Mutations in a minibinder directed at an anti-sigma factor antagonist

Anti-sigma factor antagonist (target): MDRQHIGSAQPARLRVEVRTVDGRSELLIPVGELDHHTAELLRAPLDSALDAGRSRLVVDCSGLGFCDSTGLNVLLGARLRADAAGGGVHLVAMRPAVARVFHITGAEAVFTLHDTLGTALPG

Starting binder: SSRRERLKVMARSLLREYREEGMSVEDVLEIFRNLVKALFPDEGMSEEEIEEIFEEVLEEMNQ

In silico complex, binder last:
């Protein structure tokens, strides 16, 4: 089956790569814009990782150019579920514009923040 | 209390940031609720208390 959309498709403004790191840890790499139109593209793999028992979630934000309130809420929901399962959400390499939104609202206090992916991965 | 004042500052910041984006008050309240739960998981703040703080800030901002 051809997966290409013919003629009328617009490019997705967000794509999310998912890599299982180990039995409890998952790496998610969103690239693009996280907003009310794209939020499900990140929420679904976060939920899937948690459903599979991976409660240590690492989100590499280096390719994330925009995050609105809906995107923030997706991450907060994942944080609450991960914490309840004994894990947490680690946010990596947030660009200044995205980091500012987290700072202004106080949301940065509820996540573990890293400058680089290496400090966020287990080992 | 210091916690209540911190929560009011947070609610105010959320309302300012997201009102300019056109978000509903209900959606902002959900974000506030989730932040409070994440920040104070062991303190047992009731849903009613969270909503009262949020409504107080909302009324203050509408004056």
């Amino acid at each position: 089956m051809d997966r290409q959309h013919i003629g009328s498709a617009q490019p997705a403004r967000l794509r999310v790569e998912v890599r299982t790191v180990d039995g409890r840890s998952e790496l998610l790499i969103p690239v693009g814009e996280l907003d009310h139109h794209t939020a499900e593209l990140l929420r679904a793999p976060l939920d899937s990782a948690l459903d599979a028992g991976r409660s240590r979630l690492v989100v590499d934000c280096s390719g994330l150019g925009f995050c609105d309130s809906t995107g923030l809420n997706v991450l907060l929901g994942a944080r609450l579920r991960a914490d309840a399962a004994g894990g947490g959400v680690h946010l990596v390499a947030m660009r200044p514009a995205v980091a500012r939104v987290f700072h202004i609202t106080g949301a940065e206090a509820v996540f573990t923040l890293h400058d680089t992916l290496g400090t966020a991965l287990p080992g | 209390s210091s916690r209540r004042e911190r929560l009011k500052v947070m609610a105010r910041s959320l309302l300012r940031e997201y009102r300019e984006e056109g978000m509903s008050v209900e959606d902002v309240l959900e974000i506030f609720r989730n932040l409070v739960k994440a920040l104070f998981p062991d303190e047992g703040m009731s849903e009613e208390e969270i909503e009262e703080i949020f409504e107080e800030v909302l009324e203050e901002m509408n004056q």

All structures and binding effects described here are computed, and none has been measured.

1. With L14F in the starting binder, predicted binding to the target goes down. Leu14, in the binder's first helix, rests against target Thr105, whereas the mutant cannot be placed on the target with confidence. Phenylalanine is also hydrophobic, but its broad, rigid ring may not fit where leucine does. The starting design remains the incumbent, the best design so far.

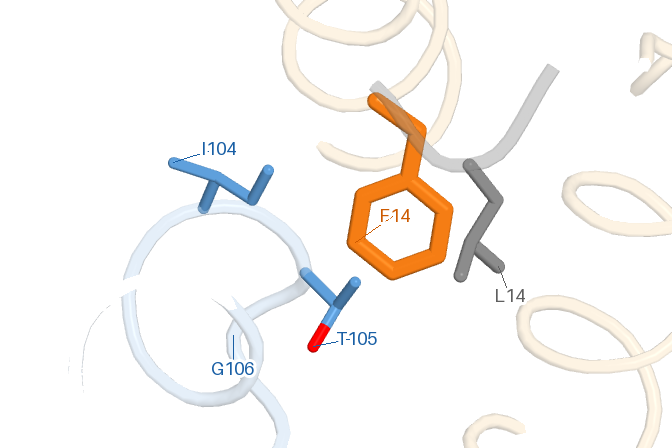
L14F beside target Ile104, Thr105 and Gly106, with the old side chain in gray, the new one in orange and target residues in blue. Here and below, any dashes link polar atoms that lie close in one sampled model; the description keeps to bonds found in a majority of the models.

2. Per the model, L35F probably lowers affinity for the target. Leu35, in the binder's second helix, lies against a nonpolar patch formed by target Leu76, Ala107 and Val110. With phenylalanine there, no reliable bound arrangement emerges, suggesting that this patch already suits leucine and has little room for a ring. Leu35 is retained.

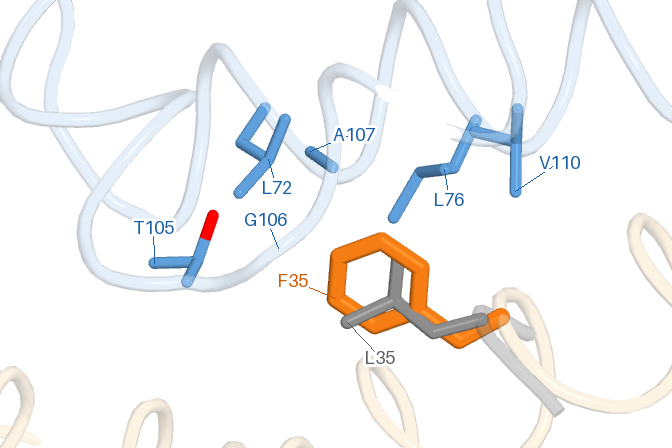
L35F among target residues including Leu76, Ala107 and Val110.

3. S13Y likely disfavors complex formation. Ser13, in the first helix, hydrogen-bonds to the backbone of target Ile104, while the position of the mutant on the target is uncertain. Tyrosine keeps a hydroxyl but carries it much farther out, on a ring that may be too bulky this close to the target's main chain. The incumbent stands.

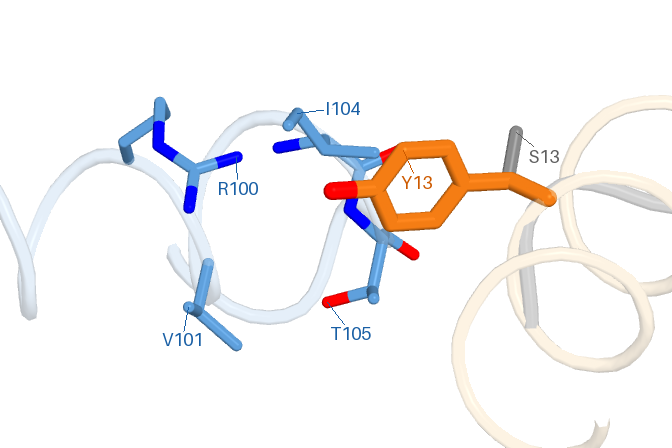
S13Y near target Val101, Ile104 and Thr105, with the mutant laid onto the earlier design's pose.

4. When N34I and A38Q are made together, modelled binding goes down. In the second helix, Asn34 hydrogen-bonds to target Asn73 and lies against Leu76 and Leu80, while Ala38 meets target Val110. The double mutant has no dependable docked structure. Isoleucine cannot form the side-chain hydrogen bond, and glutamine brings a longer, polar group to a nonpolar contact, but this mutant cannot separate the two effects. Neither mutation is kept.

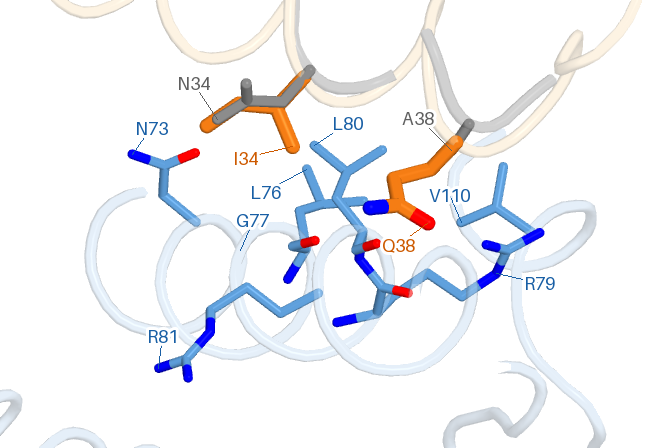
N34I and A38Q near target Asn73, Leu76, Leu80 and Val110, with the mutant laid onto the earlier design's pose.

5. According to the model, M23T probably boosts affinity by a large margin. Met23, in the loop between the binder's helices, only packs against target Ser69. Thr23 keeps that contact and adds a hydrogen bond, so a short hydroxyl-bearing side chain appears to suit this polar spot better than a long nonpolar one. Elsewhere, binder Glu17 comes to rest on target Val101 and Thr105, and the backbone of binder Ala38 hydrogen-bonds to target Arg79. This mutant becomes the incumbent.

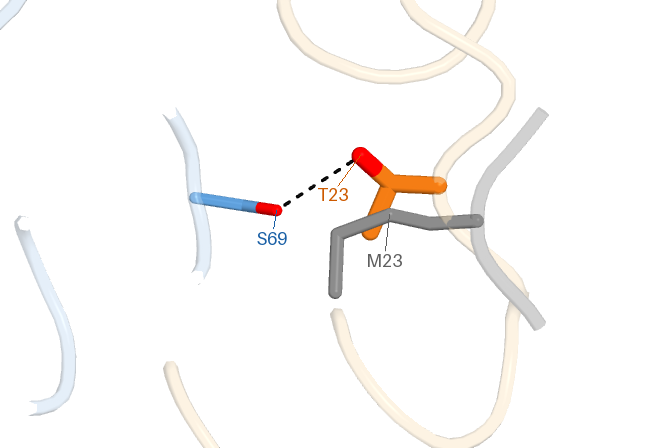
M23T beside target Ser69.

6. The combination of Y18H and I31H is predicted to disfavor complex formation strongly. In the incumbent, Tyr18 of the first helix and Ile31 of the second both contact target Ser69 and Leu72, and Ile31 also reaches Asn73. The model cannot settle on a placement for the mutant. Two polar imidazole rings may be a poor cover for Leu72, although neither mutation can be blamed individually. Both are discarded.

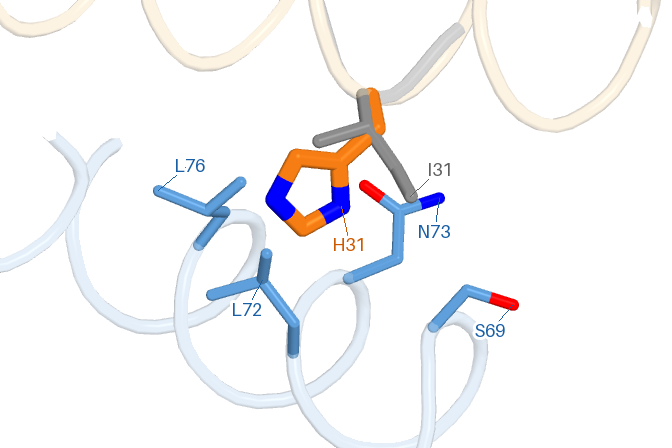
I31H near target Ser69, Leu72, Asn73 and Leu76, with the mutant laid onto the earlier design's pose.

7. If T23S is made in the incumbent, predicted binding goes up. Ser23 keeps the hydrogen bond to target Ser69 but gives up threonine's packing against it, which suggests that the hydroxyl is the useful part of this loop residue. Binder Lys37 gains contact with target Leu80, while the hydrogen bonds from binder Ser13 to target Ile104 and from binder Ala38 to target Arg79 disappear. These exchanges do not by themselves explain the improvement. The Ser23 design is the new incumbent.

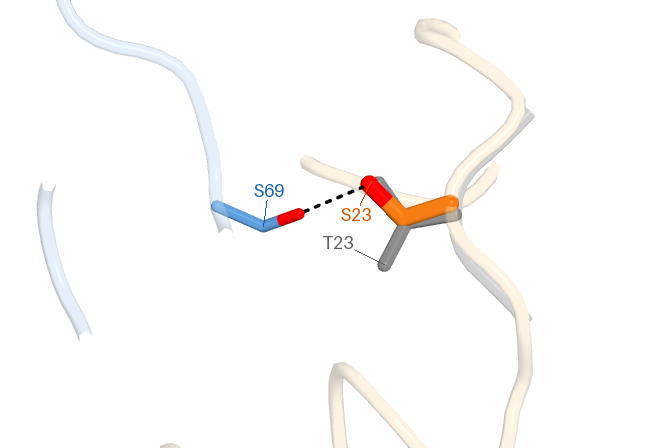
T23S beside target Ser69.

8. Per the model, E30R probably lowers affinity sharply. Glu30, in the second helix, lies against target Asn73, and Arg30 does the same, so the contacts do not account for the loss. The added length or positive charge of arginine may be unwelcome here. Glu30 stays.

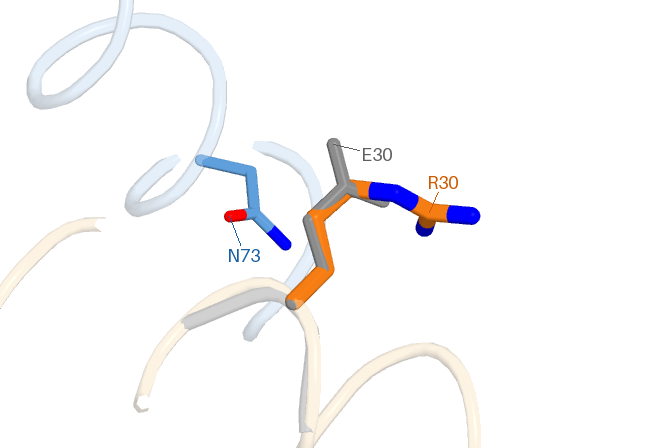
E30R beside target Asn73.

9. Together, S23T and K37L are expected to disfavor complex formation markedly. Thr23 hydrogen-bonds to target Ser69 and again packs against it. In the second helix, Lys37 lies along target Leu80, but the shorter Leu37 hardly reaches it, despite being more hydrophobic. Binder Glu17 also loses contact with target Thr105. Mutant 7 has already shown a preference for serine over threonine, so the reversal plausibly contributes, and the decline cannot be assigned to K37L alone. The incumbent is unchanged.

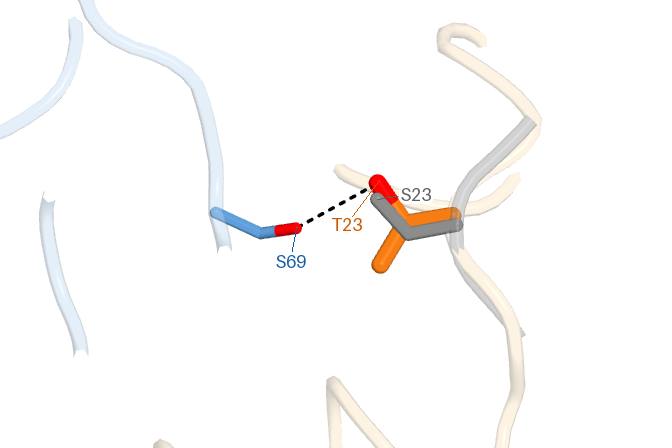
S23T beside target Ser69.

10. With L14S, computed binding goes down steeply. Leu14 packs against target Thr105, which the small, polar Ser14 only grazes. Binder Ser13 regains its hydrogen bond to target Ile104 and packs against that residue, and binder Glu21 meets target Phe66, but binder Lys37 leaves target Leu80. The new contacts apparently cannot make up for the missing nonpolar bulk at position 14. The mutation is not kept.

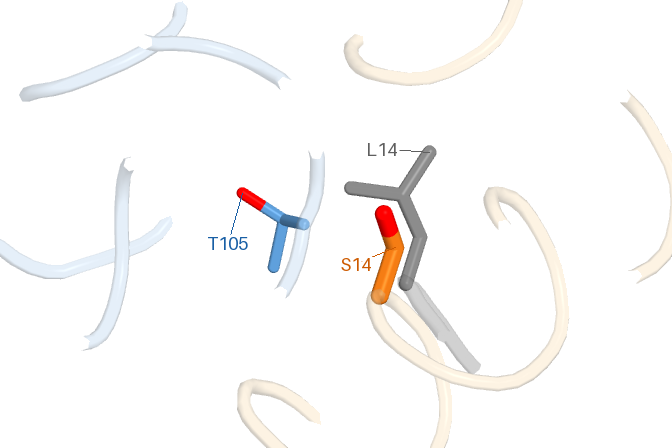
L14S beside target Thr105.

11. In the model, L14A probably lowers affinity. Alanine is nonpolar but too short to make more than marginal contact with target Thr105. Binder Ser13 and Glu17 now lie against target Ile104, and Glu17 loses target Val101. The penalty is milder than with serine, perhaps because alanine is less polar and better supports a helix. Since phenylalanine, serine and alanine all fare worse, the site seems to call for an aliphatic side chain of about leucine's size. Leu14 is retained.

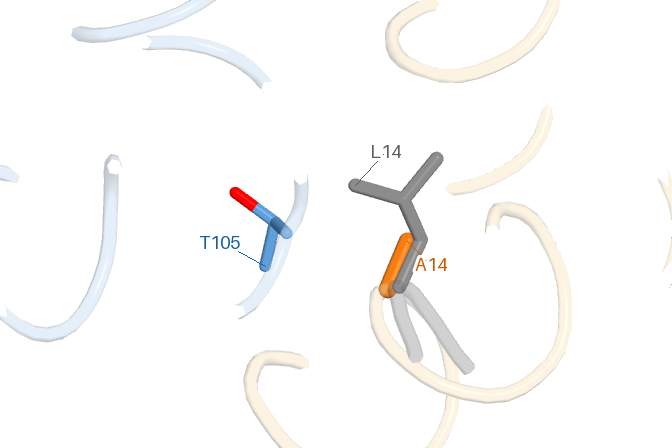
L14A beside target Thr105.

12. N34I on its own likely disfavors complex formation to a large degree. Asn34 combines a hydrogen bond to target Asn73 with packing on Leu76 and Leu80, and without it the binder has no well-defined place on the target. Although isoleucine might seem a match for those leucines, it lacks the amide, and its branching next to the backbone may fit poorly. This mutation could have sufficed for the decline in mutant 4, which leaves the effect of A38Q unknown. Asn34 stays.

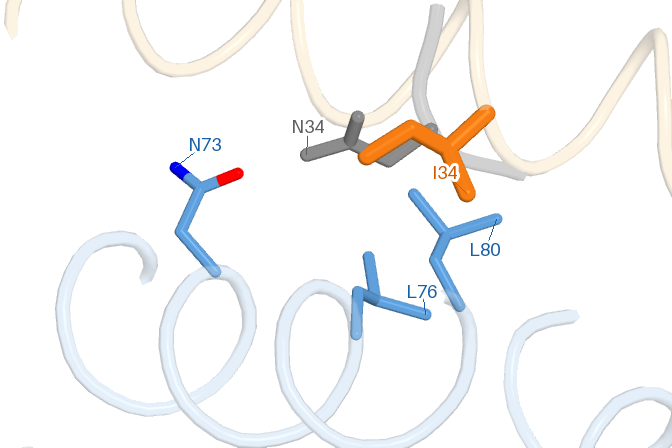
N34I among target Asn73, Leu76 and Leu80.

13. When E17Q and I31V are made together, predicted binding goes up. Gln17, in the first helix, contacts target Val101 and Thr105 as glutamate does, but without placing a charge against these uncharged residues. Val31 keeps isoleucine's contacts with target Ser69 and Leu72 and adds both packing and a backbone hydrogen bond with Asn73, perhaps because the smaller side chain lets the helix sit closer. Binder Glu21 also gains contact with target Phe66. Either mutation or both may be responsible, and both pass into the new incumbent.

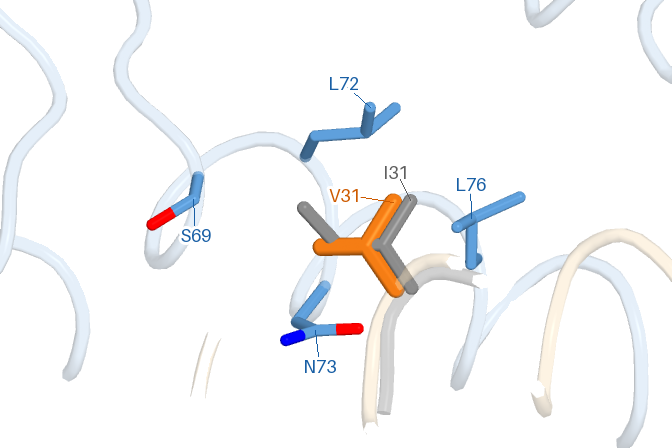
I31V among target Ser69, Leu72, Asn73 and Leu76.

14. Per the model, Y18L probably lowers affinity. The side chain of Tyr18 spans target Asp68, Ser69, Leu72 and Val101, whereas Leu18 contacts only Thr105. The interface rearranges: binder Gln17 moves from target Val101 and Thr105 to Ile104, and binder Glu21 leaves target Phe66. A new hydrogen bond from binder Asp27 to target Thr70 and contact between binder Ala38 and target Arg79 do not compensate. Tyrosine's reach and its mix of ring and hydroxyl seem to suit this partly polar surface, and it is retained.

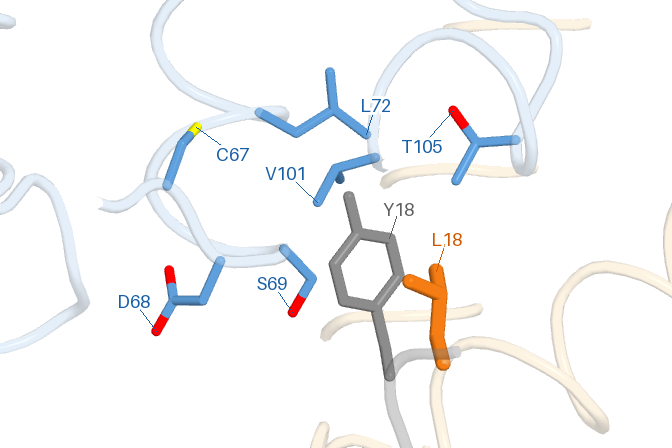
Y18L near target Asp68, Ser69, Leu72, Val101 and Thr105.

15. S13N likely leaves complex formation essentially unaffected. In the present incumbent, Ser13 again hydrogen-bonds to the backbone of target Ile104. Asn13 preserves this bond and adds packing against the same residue, while binder Tyr18 gains contact with target Thr105. The position thus appears to accept another compact polar residue, in contrast to tyrosine, but the extra contacts bring no clear benefit. Ser13 is kept.

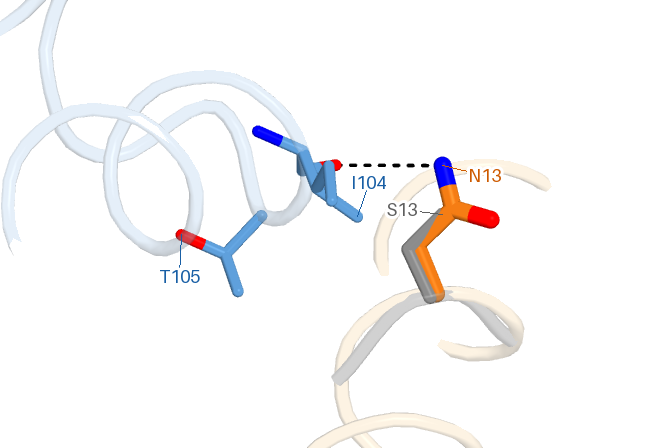
S13N beside target Ile104 and Thr105.

16. If V31Y is introduced, modelled binding falls sharply. Val31 sits against target Ser69, Leu72 and Asn73, with its backbone hydrogen-bonded to Asn73, while the mutant yields no trustworthy complex. A tyrosine ring is probably too large for such a close approach. This agrees with the poor result for the double mutant containing His31 and the better one for that containing Val31. The incumbent stands.

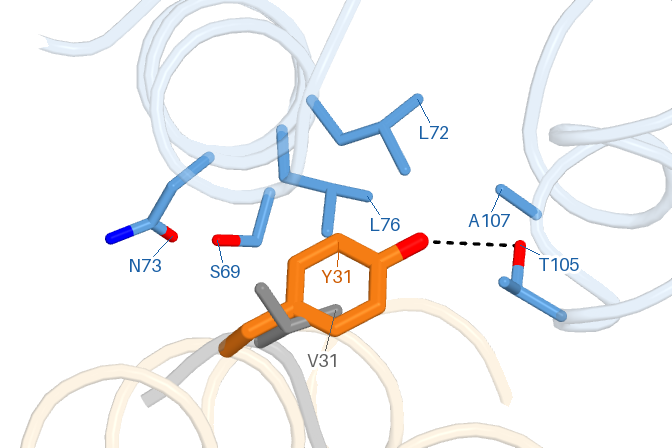
V31Y among target residues including Ser69, Leu72, Asn73 and Leu76.

17. By the model's estimate, E30G and L39A together probably leave affinity about the same. Both shorten side chains in the second helix, so that Gly30 scarcely meets target Asn73 and Ala39 only brushes target Val110. Binder Val31 loses its backbone hydrogen bond to target Asn73, while binder Ala38 gains packing and a backbone hydrogen bond with target Arg79. The two original side chains may contribute little, or gains may offset losses. The tolerance of glycine suggests that the penalty for E30R comes from adding arginine more than from removing glutamate. Neither mutation is adopted.

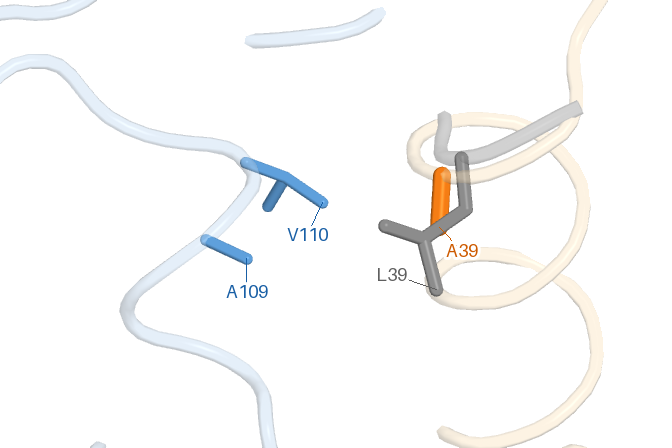
L39A beside target Ala109 and Val110.

The best design overall is mutant 13, which differs from the starting binder by E17Q, M23S and I31V. Its predicted binding is far better than that of the start, and its interface is modelled with confidence.

Final binder: SSRRERLKVMARSLLRQYREEGSSVEDVLEVFRNLVKALFPDEGMSEEEIEEIFEEVLEEMNQ

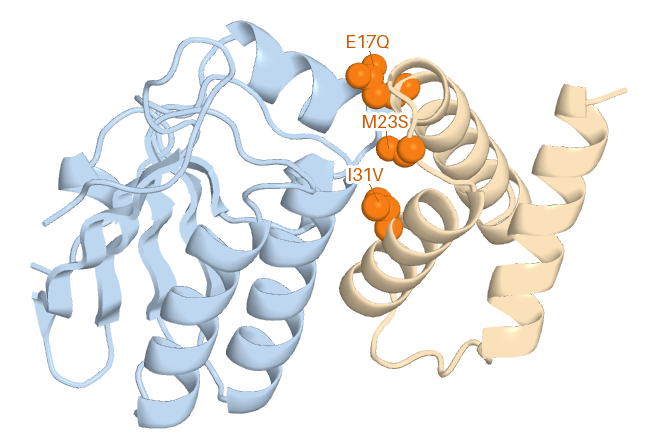
The whole final complex, with the target in pale blue, the binder in pale orange and the side chains that differ from the start as orange spheres.

For this target, the predictions favor a closely fitted binder with aliphatic side chains of moderate size. Binder Leu14 covers target Thr105, Leu35 covers target Leu76, Ala107 and Val110, and a compact residue such as Val31 meets target Ser69, Leu72 and Asn73. The preferred aromatic contact is binder Tyr18, which bridges the surface from target Asp68 and Ser69 to Leu72 and Val101.

The predictions also favor short hydrogen-bonding side chains at specific sites: serine at binder position 23, ahead of threonine and then methionine, for target Ser69; asparagine at 34 for target Asn73; and serine or asparagine at 13 for the backbone of target Ile104. Neutral Gln17 against target Val101 and Thr105 is compatible with improved predicted binding, although its benefit is not separated from that of Val31. Likewise, the case for Lys37 against target Leu80 rests on a double mutant.

The predictions argue against large aromatic rings at binder positions 13, 14, 31 and 35, small residues at 14, leucine at 18, arginine at 30 and isoleucine at 34. Positions 30 and 39 tolerate being shortened together, with no predicted gain.